# Fitting a minibinder to a PRC-barrel domain

How do you cover a surface that is both greasy and charged? On our target, a PRC-barrel domain-containing protein from the Rhizobium/Agrobacterium group, the site's strands carry aromatic rings beside carboxylates. Burying a ring is usually favorable, but taking water from a carboxylate costs energy unless a polar partner replaces it.

The target: MEIQKLSENLISEINKCDAGFIVDVGVHKNGDFGDLIDIDFSNGRLMGHIALWSNGYVFYNLFDDTKSENWEIIEETHLDASALENSEIKMDLDILFSKIREYI

The starting binder, 73 residues long: GRRRYSKEEVAEILGVSVEELEEFVREVARGPGGFREIARRLQERFPNFDPSNPYFYQAVLYYVFIEAYRARR

All structures and outcomes here are computed predictions, not measurements. Each mutant is made from the incumbent, the best design so far, and its mutations carry forward only if it ranks higher.

## R2E

Binder R2, in a loop, grazes target E76. With R2E, is the complex more or less stable?

Prediction: About equally stable. The glutamate finds no lasting contact, which may be why reversing the charge matters little.

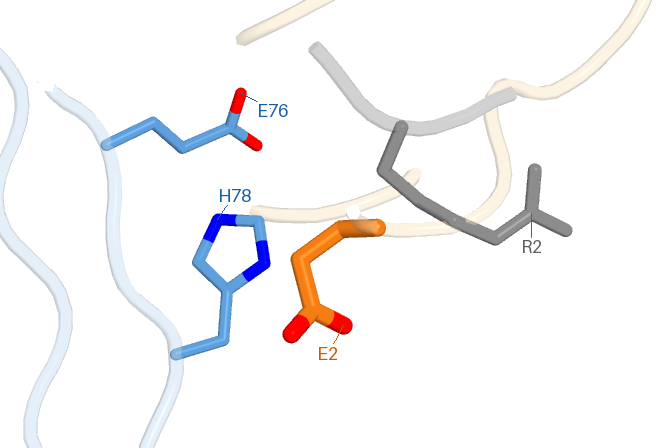
R2E near target E76 and H78, with the old side chain gray, the new one orange and target residues blue. These views use one predicted model apiece and draw its polar contacts as dashes; the description keeps to bonds found in a majority of the models.

## Y69D and R72G

Binder Y69, in helix 4, rests against target M47, F63 and W71, while binder R72, in a loop, pairs with target D65. Which way does binding move with Y69D and R72G?

Prediction: Sharply downward. No reliable bound structure emerges. Putting a carboxylate on a hydrophobic patch and removing a salt bridge could both contribute.

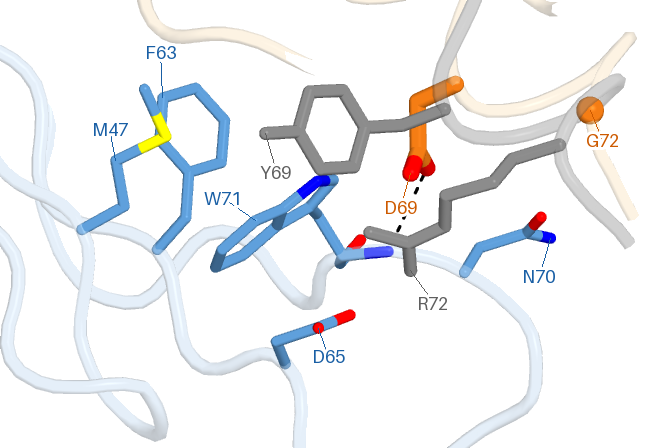
Y69D and R72G with target M47, F63, D65 and W71.

## Y69F and R73N

Beyond binder Y69 and its hydrophobic partners, loop residue R73 also forms a salt bridge to target D65. Tighter or looser after Y69F and R73N?

Prediction: Much looser. The binder cannot be placed with confidence. Phenylalanine keeps the ring, so the missing hydroxyl, the missing charge or both may be responsible.

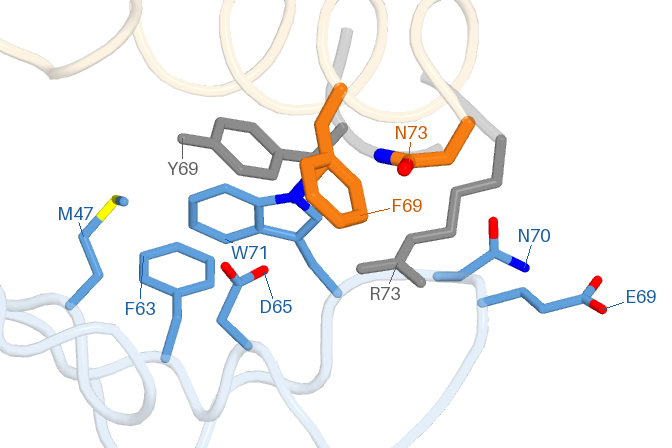
Y69F and R73N with target M47, F63, D65 and W71.

## G34W and Y57N

Binder G34, in a loop, brushes target D40 and M47. Binder Y57, in helix 4, contacts target L36, A51 and W53 and hydrogen-bonds to D38 and H49. True or false: with G34W and Y57N, binding falls below the incumbent's.

Prediction: True, it binds less well. The tryptophan reaches target I22, D24 and D40 through S42, but the asparagine only skims target W53. The new packing apparently cannot replace a well-seated ring.

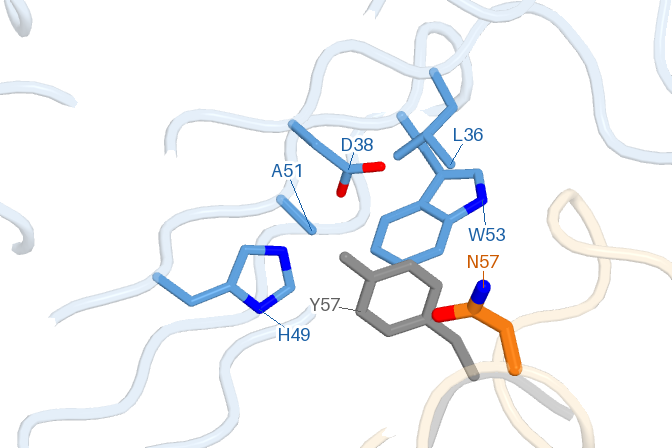
Y57N with target L36, D38, H49, A51 and W53.

## F65Y

Binder F65, in helix 4, lies against target M47 and F63. Can anyone tell me whether F65Y loses or gains affinity?

Prediction: It loses a great deal. No dependable complex is found. Perhaps this particular design cannot accommodate the hydroxyl, though we have no contacts to check.

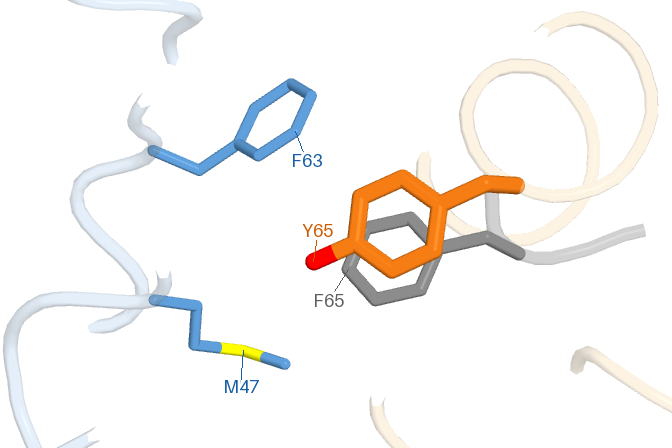
F65Y with target M47 and F63.

## S52T

Binder S52, in a loop, touches target G31 and makes a backbone hydrogen bond to target W53. After S52T, how well does the binder bind?

Prediction: Probably better than before. Threonine keeps the backbone bond and now leans on target H28, plausibly helped by its extra methyl group. This mutant becomes the incumbent.

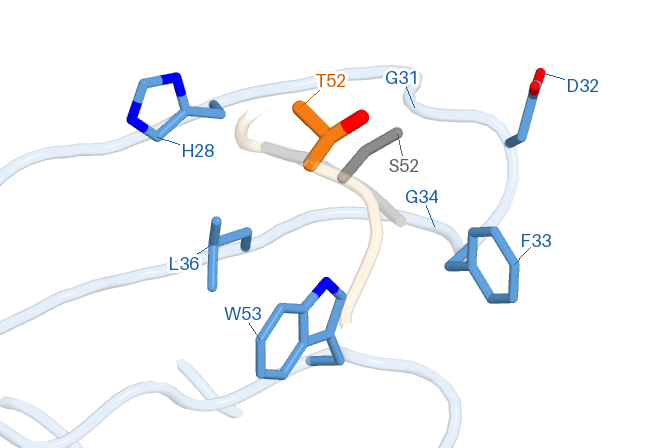
S52T with target H28, G31 and W53.

## F35Q and Y55F

Binder F35, in helix 3, contacts target H49 and bonds through its backbone to target D40. Binder Y55, in helix 4, has no regular target partner. Do F35Q and Y55F make the complex more or less stable?

Prediction: More stable. Glutamine preserves both contacts and adds a hydrogen bond to target N61, suggesting that an amide suits this polar spot. Both mutations join the incumbent.

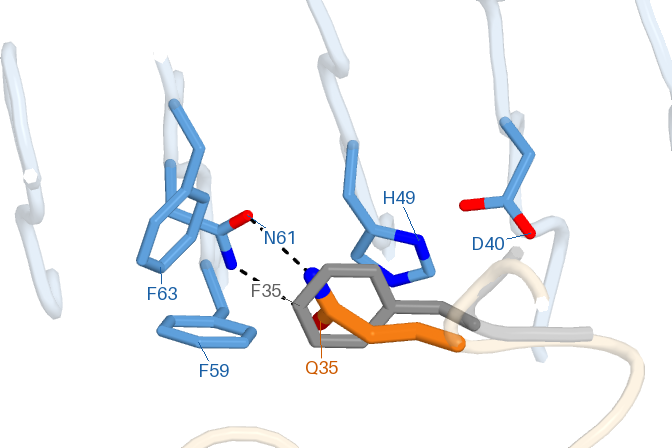
F35Q with target D40, H49 and N61.

## Q35F and R36S

Binder Q35 bonds to target N61. Its neighbor R36 stretches across target D24 through G26, D38 and D40, forming salt bridges to D24 and D38. Which way do Q35F and R36S move binding?

Prediction: Far downward. Serine hydrogen-bonds to target D40, but the arginine's packing and salt bridges disappear, as does the glutamine's bond to N61. Losses at either position may contribute.

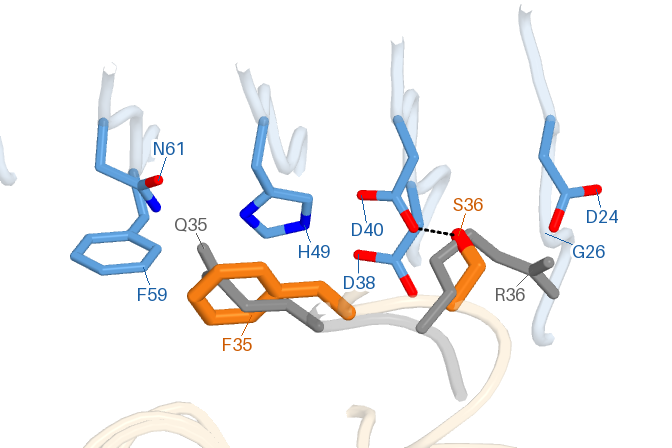
Q35F and R36S with target D24, D38, D40, H49 and N61.

## N53M and Y69V

Binder N53, in a loop, touches target F33, and binder Y69 now contacts target M47 and W71. Tighter or looser after N53M and Y69V?

Prediction: Much looser. Methionine still meets target F33, while valine touches only target F63. Losing the large ring is a plausible cause, though N53M may share the blame.

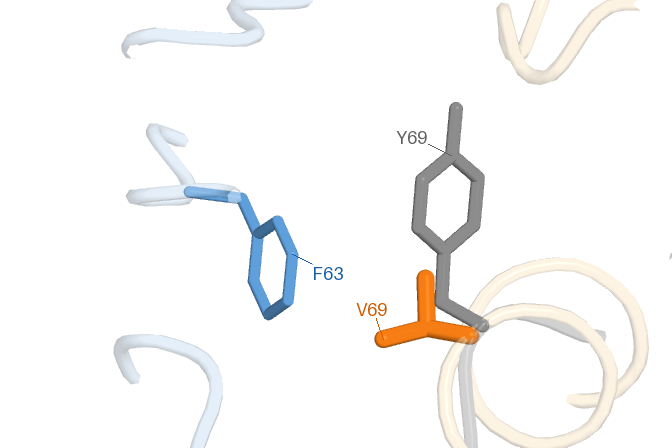
Y69V near target F63, with the old binder overlaid on the new pose.

## N53A and Y69D

Again, binder N53 faces target F33, and binder Y69 faces target M47 and W71. True or false: N53A with Y69D weakens binding.

Prediction: True, and severely. There is no convincing bound arrangement. Both mutants containing Y69D behave this way, hinting that the patch disfavors a carboxylate, although neither isolates it.

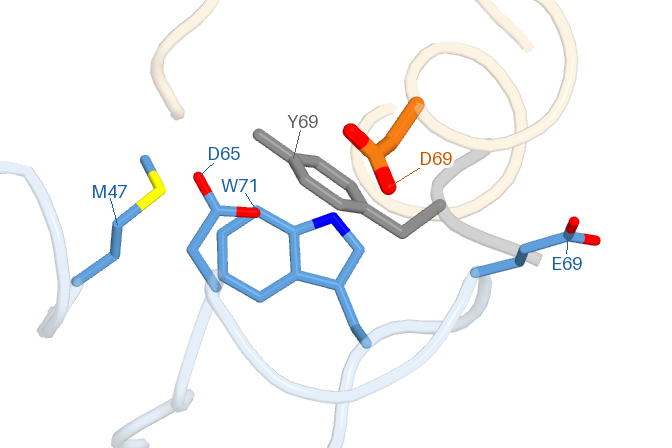
Y69D with target M47, D65 and W71.

## E37H and N53M

Binder E37, in helix 3, hardly reaches target D40, while binder N53 sits against target F33. Would someone tell me whether the E37H, N53M mutant loses or gains affinity?

Prediction: It loses heavily. Histidine has no persistent contact, and methionine stays on target F33. Farther away, binder R72 lets go of target D65 and S68. The local contacts do not explain so large a drop.

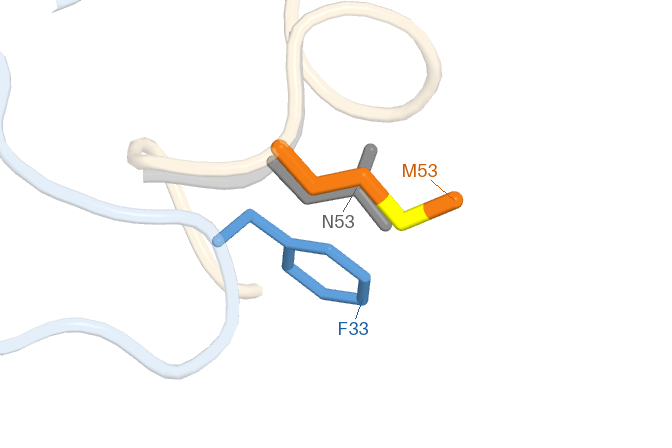
N53M with target F33.

## R36T

Binder R36 supplies broad packing and salt bridges to target D24 and D38. How well does the binder bind after R36T?

Prediction: Probably about as well as before. Threonine nestles against target D24, D38 and D40 and hydrogen-bonds to the last two. Positive charge seems dispensable if packing and polar bonds remain. The incumbent keeps arginine.

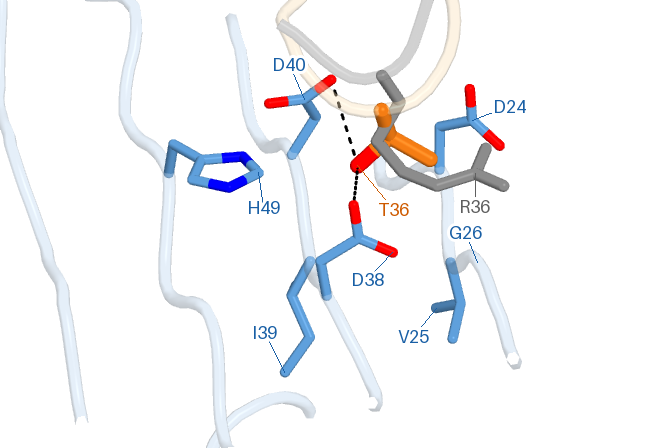
R36T with target D24, D38 and D40.

## R4K and Y62N

Binder R4, in a loop, forms a salt bridge to target E76. Binder Y62, in helix 4, hydrogen-bonds to that same glutamate and covers target F59, N61 and F63. With R4K and Y62N, is the complex more or less stable?

Prediction: Less stable. Lysine holds no steady partner, and asparagine only bonds to target N61. The likely costs are aromatic packing and both links to target E76.

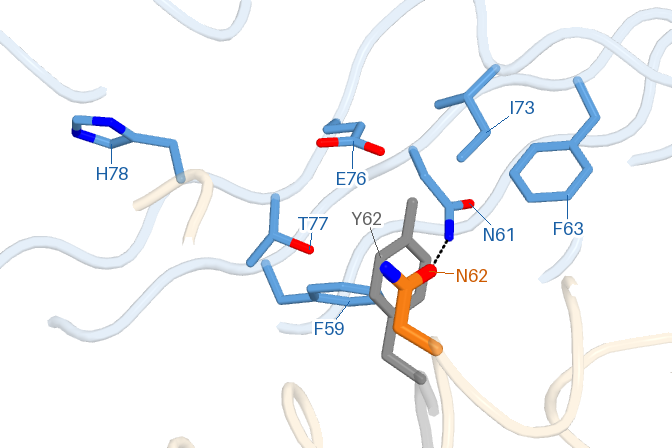
Y62N with target F59, N61, F63 and E76.

## F65N and I66A

In helix 4, binder F65 contacts target M47 and F63, and binder I66 contacts target F63, W71 and I73. Where does binding go with F65N and I66A?

Prediction: Steeply downward. The binder's placement becomes uncertain. A polar amide and a lone methyl probably cover this hydrophobic surface poorly.

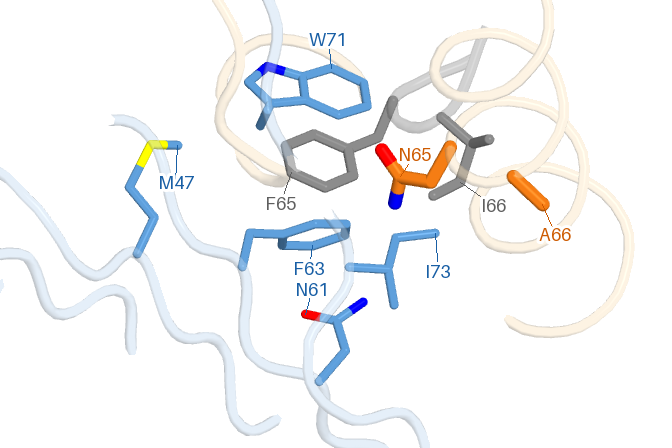
F65N and I66A with target M47, F63, W71 and I73.

## R2V and F56M

Neither binder R2 nor binder F56, in helix 4, consistently touches the target now. Tighter or looser after R2V and F56M?

Prediction: Tighter. Valine settles against target F59, E76, T77 and H78, while methionine stays out of contact. The added packing is the likelier cause, though F56M could act indirectly. Both mutations enter the incumbent.

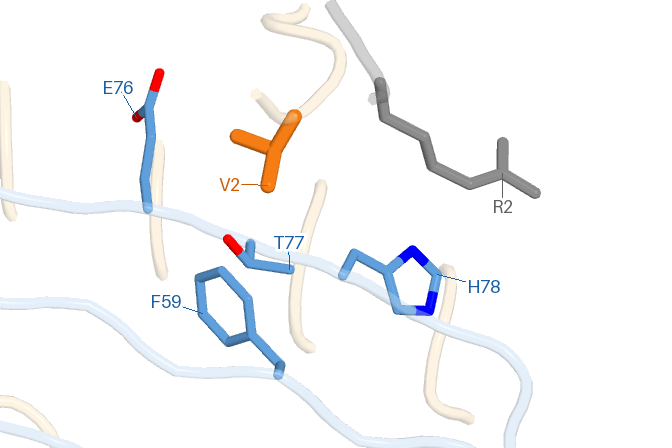
R2V near target F59, E76, T77 and H78, with the old binder overlaid on the new pose.

## E37D and R70V

Binder E37 grazes target D40, and binder R70, in helix 4, lies on target W71. True or false: with E37D and R70V, the binder falls short of the incumbent.

Prediction: True, it binds less well. Aspartate makes no lasting contact, and valine still touches target W71. The cost may be indirect, since binder Y57 loses packing against target H49 and binder R72 loses its bonds to target D65 and S68.

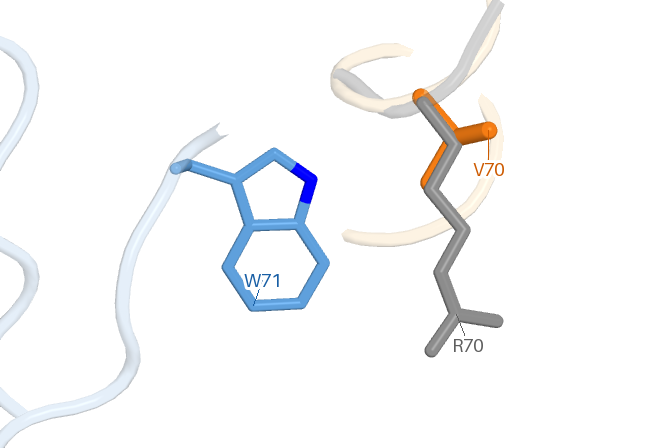
R70V with target W71.

## F55Y

Binder F55 has no regular target partner. Could you tell me whether reverting it, F55Y, loses or gains affinity?

Prediction: Neither gain nor loss. Tyrosine is equally unengaged, suggesting that F35Q drove the earlier joint improvement. The incumbent keeps F55.

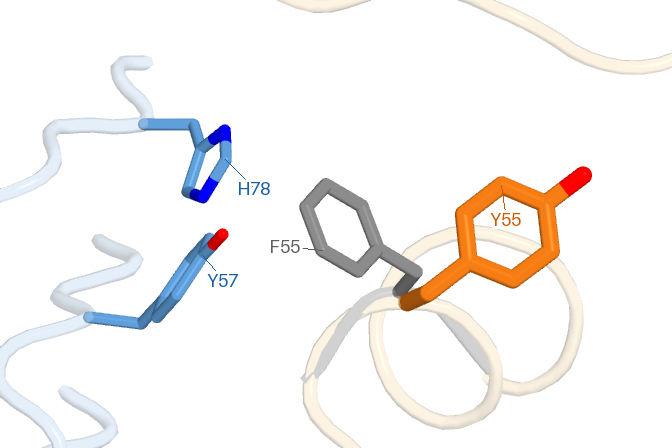
F55Y with target Y57 and H78.

## E37K and Y62F

Binder E37 skims target D40, while binder Y62 combines ring packing with a hydrogen bond to target E76. After E37K and Y62F, how well does it bind?

Prediction: Probably less well than before. Phenylalanine retains the packing but loses the bond, and lysine finds no stable partner. The hydroxyl may matter, but so may the charge reversal.

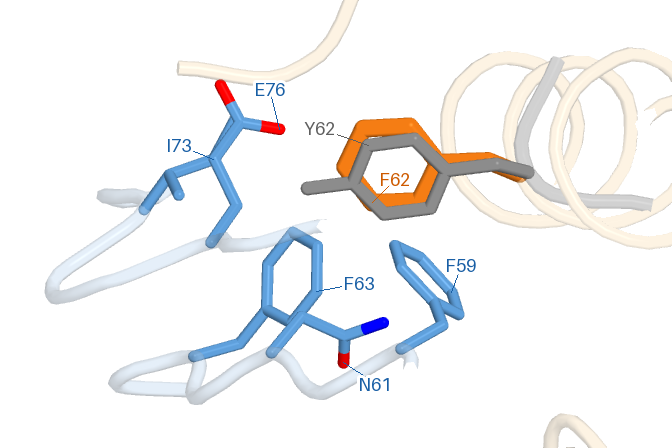
Y62F with target F59, N61, F63 and E76.

## Y57W and F65Y

Binder Y57 contacts target L36, A51, W53 and F59 and hydrogen-bonds to D38 and H49. Binder F65 covers target M47 and F63. With Y57W and F65Y, is the complex more or less stable?

Prediction: About equally stable. Tryptophan covers similar ground without those hydrogen bonds, and the new tyrosine keeps both partners. F65Y alone is very costly in the starting design, so its effect seems to depend on Y57W or the intervening mutations. The incumbent stays.

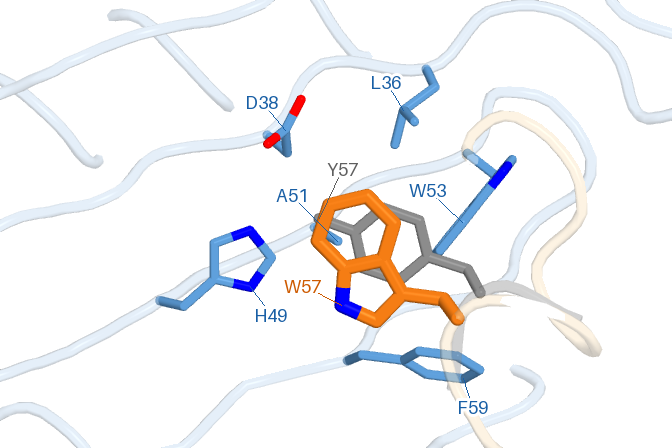
Y57W with target L36, D38, H49, W53 and F59.

## What does this target want?

The best design carries R2V, F35Q, S52T, Y55F and F56M. Its interface is confidently modelled, and it is predicted to bind far better than the start.

Its sequence: GVRRYSKEEVAEILGVSVEELEEFVREVARGPGGQREIARRLQERFPNFDPTNPFMYQAVLYYVFIEAYRARR

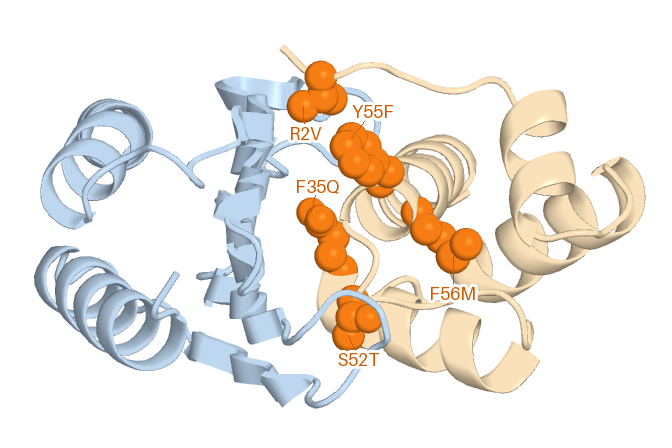
The final complex, with the target pale blue, the binder pale orange and side chains that differ from the start as orange spheres.

The predictions favor a large, mostly aromatic face on binder helix 4: a ring at 57 against target L36, H49 and W53, tyrosine at 62 reaching target E76, and F65, I66 and Y69 over target M47, F63 and W71.

On helix 3, they favor polar partners: glutamine at 35 for target N61, and arginine or threonine at 36 to pack and bond among the target's aspartates. In the binder's loops, they favor small branched side chains, threonine at 52 and probably valine at 2, with R4 and R72 retained opposite target E76 and D65.

They disfavor replacing the helix 4 hydrophobes with small or charged residues. Mutants at binder 37 and 53 also fare poorly, though, like most evidence here, these come from paired mutations. A hydroxyl at binder 65 calls for caution, because its predicted effect depends on the rest of the design.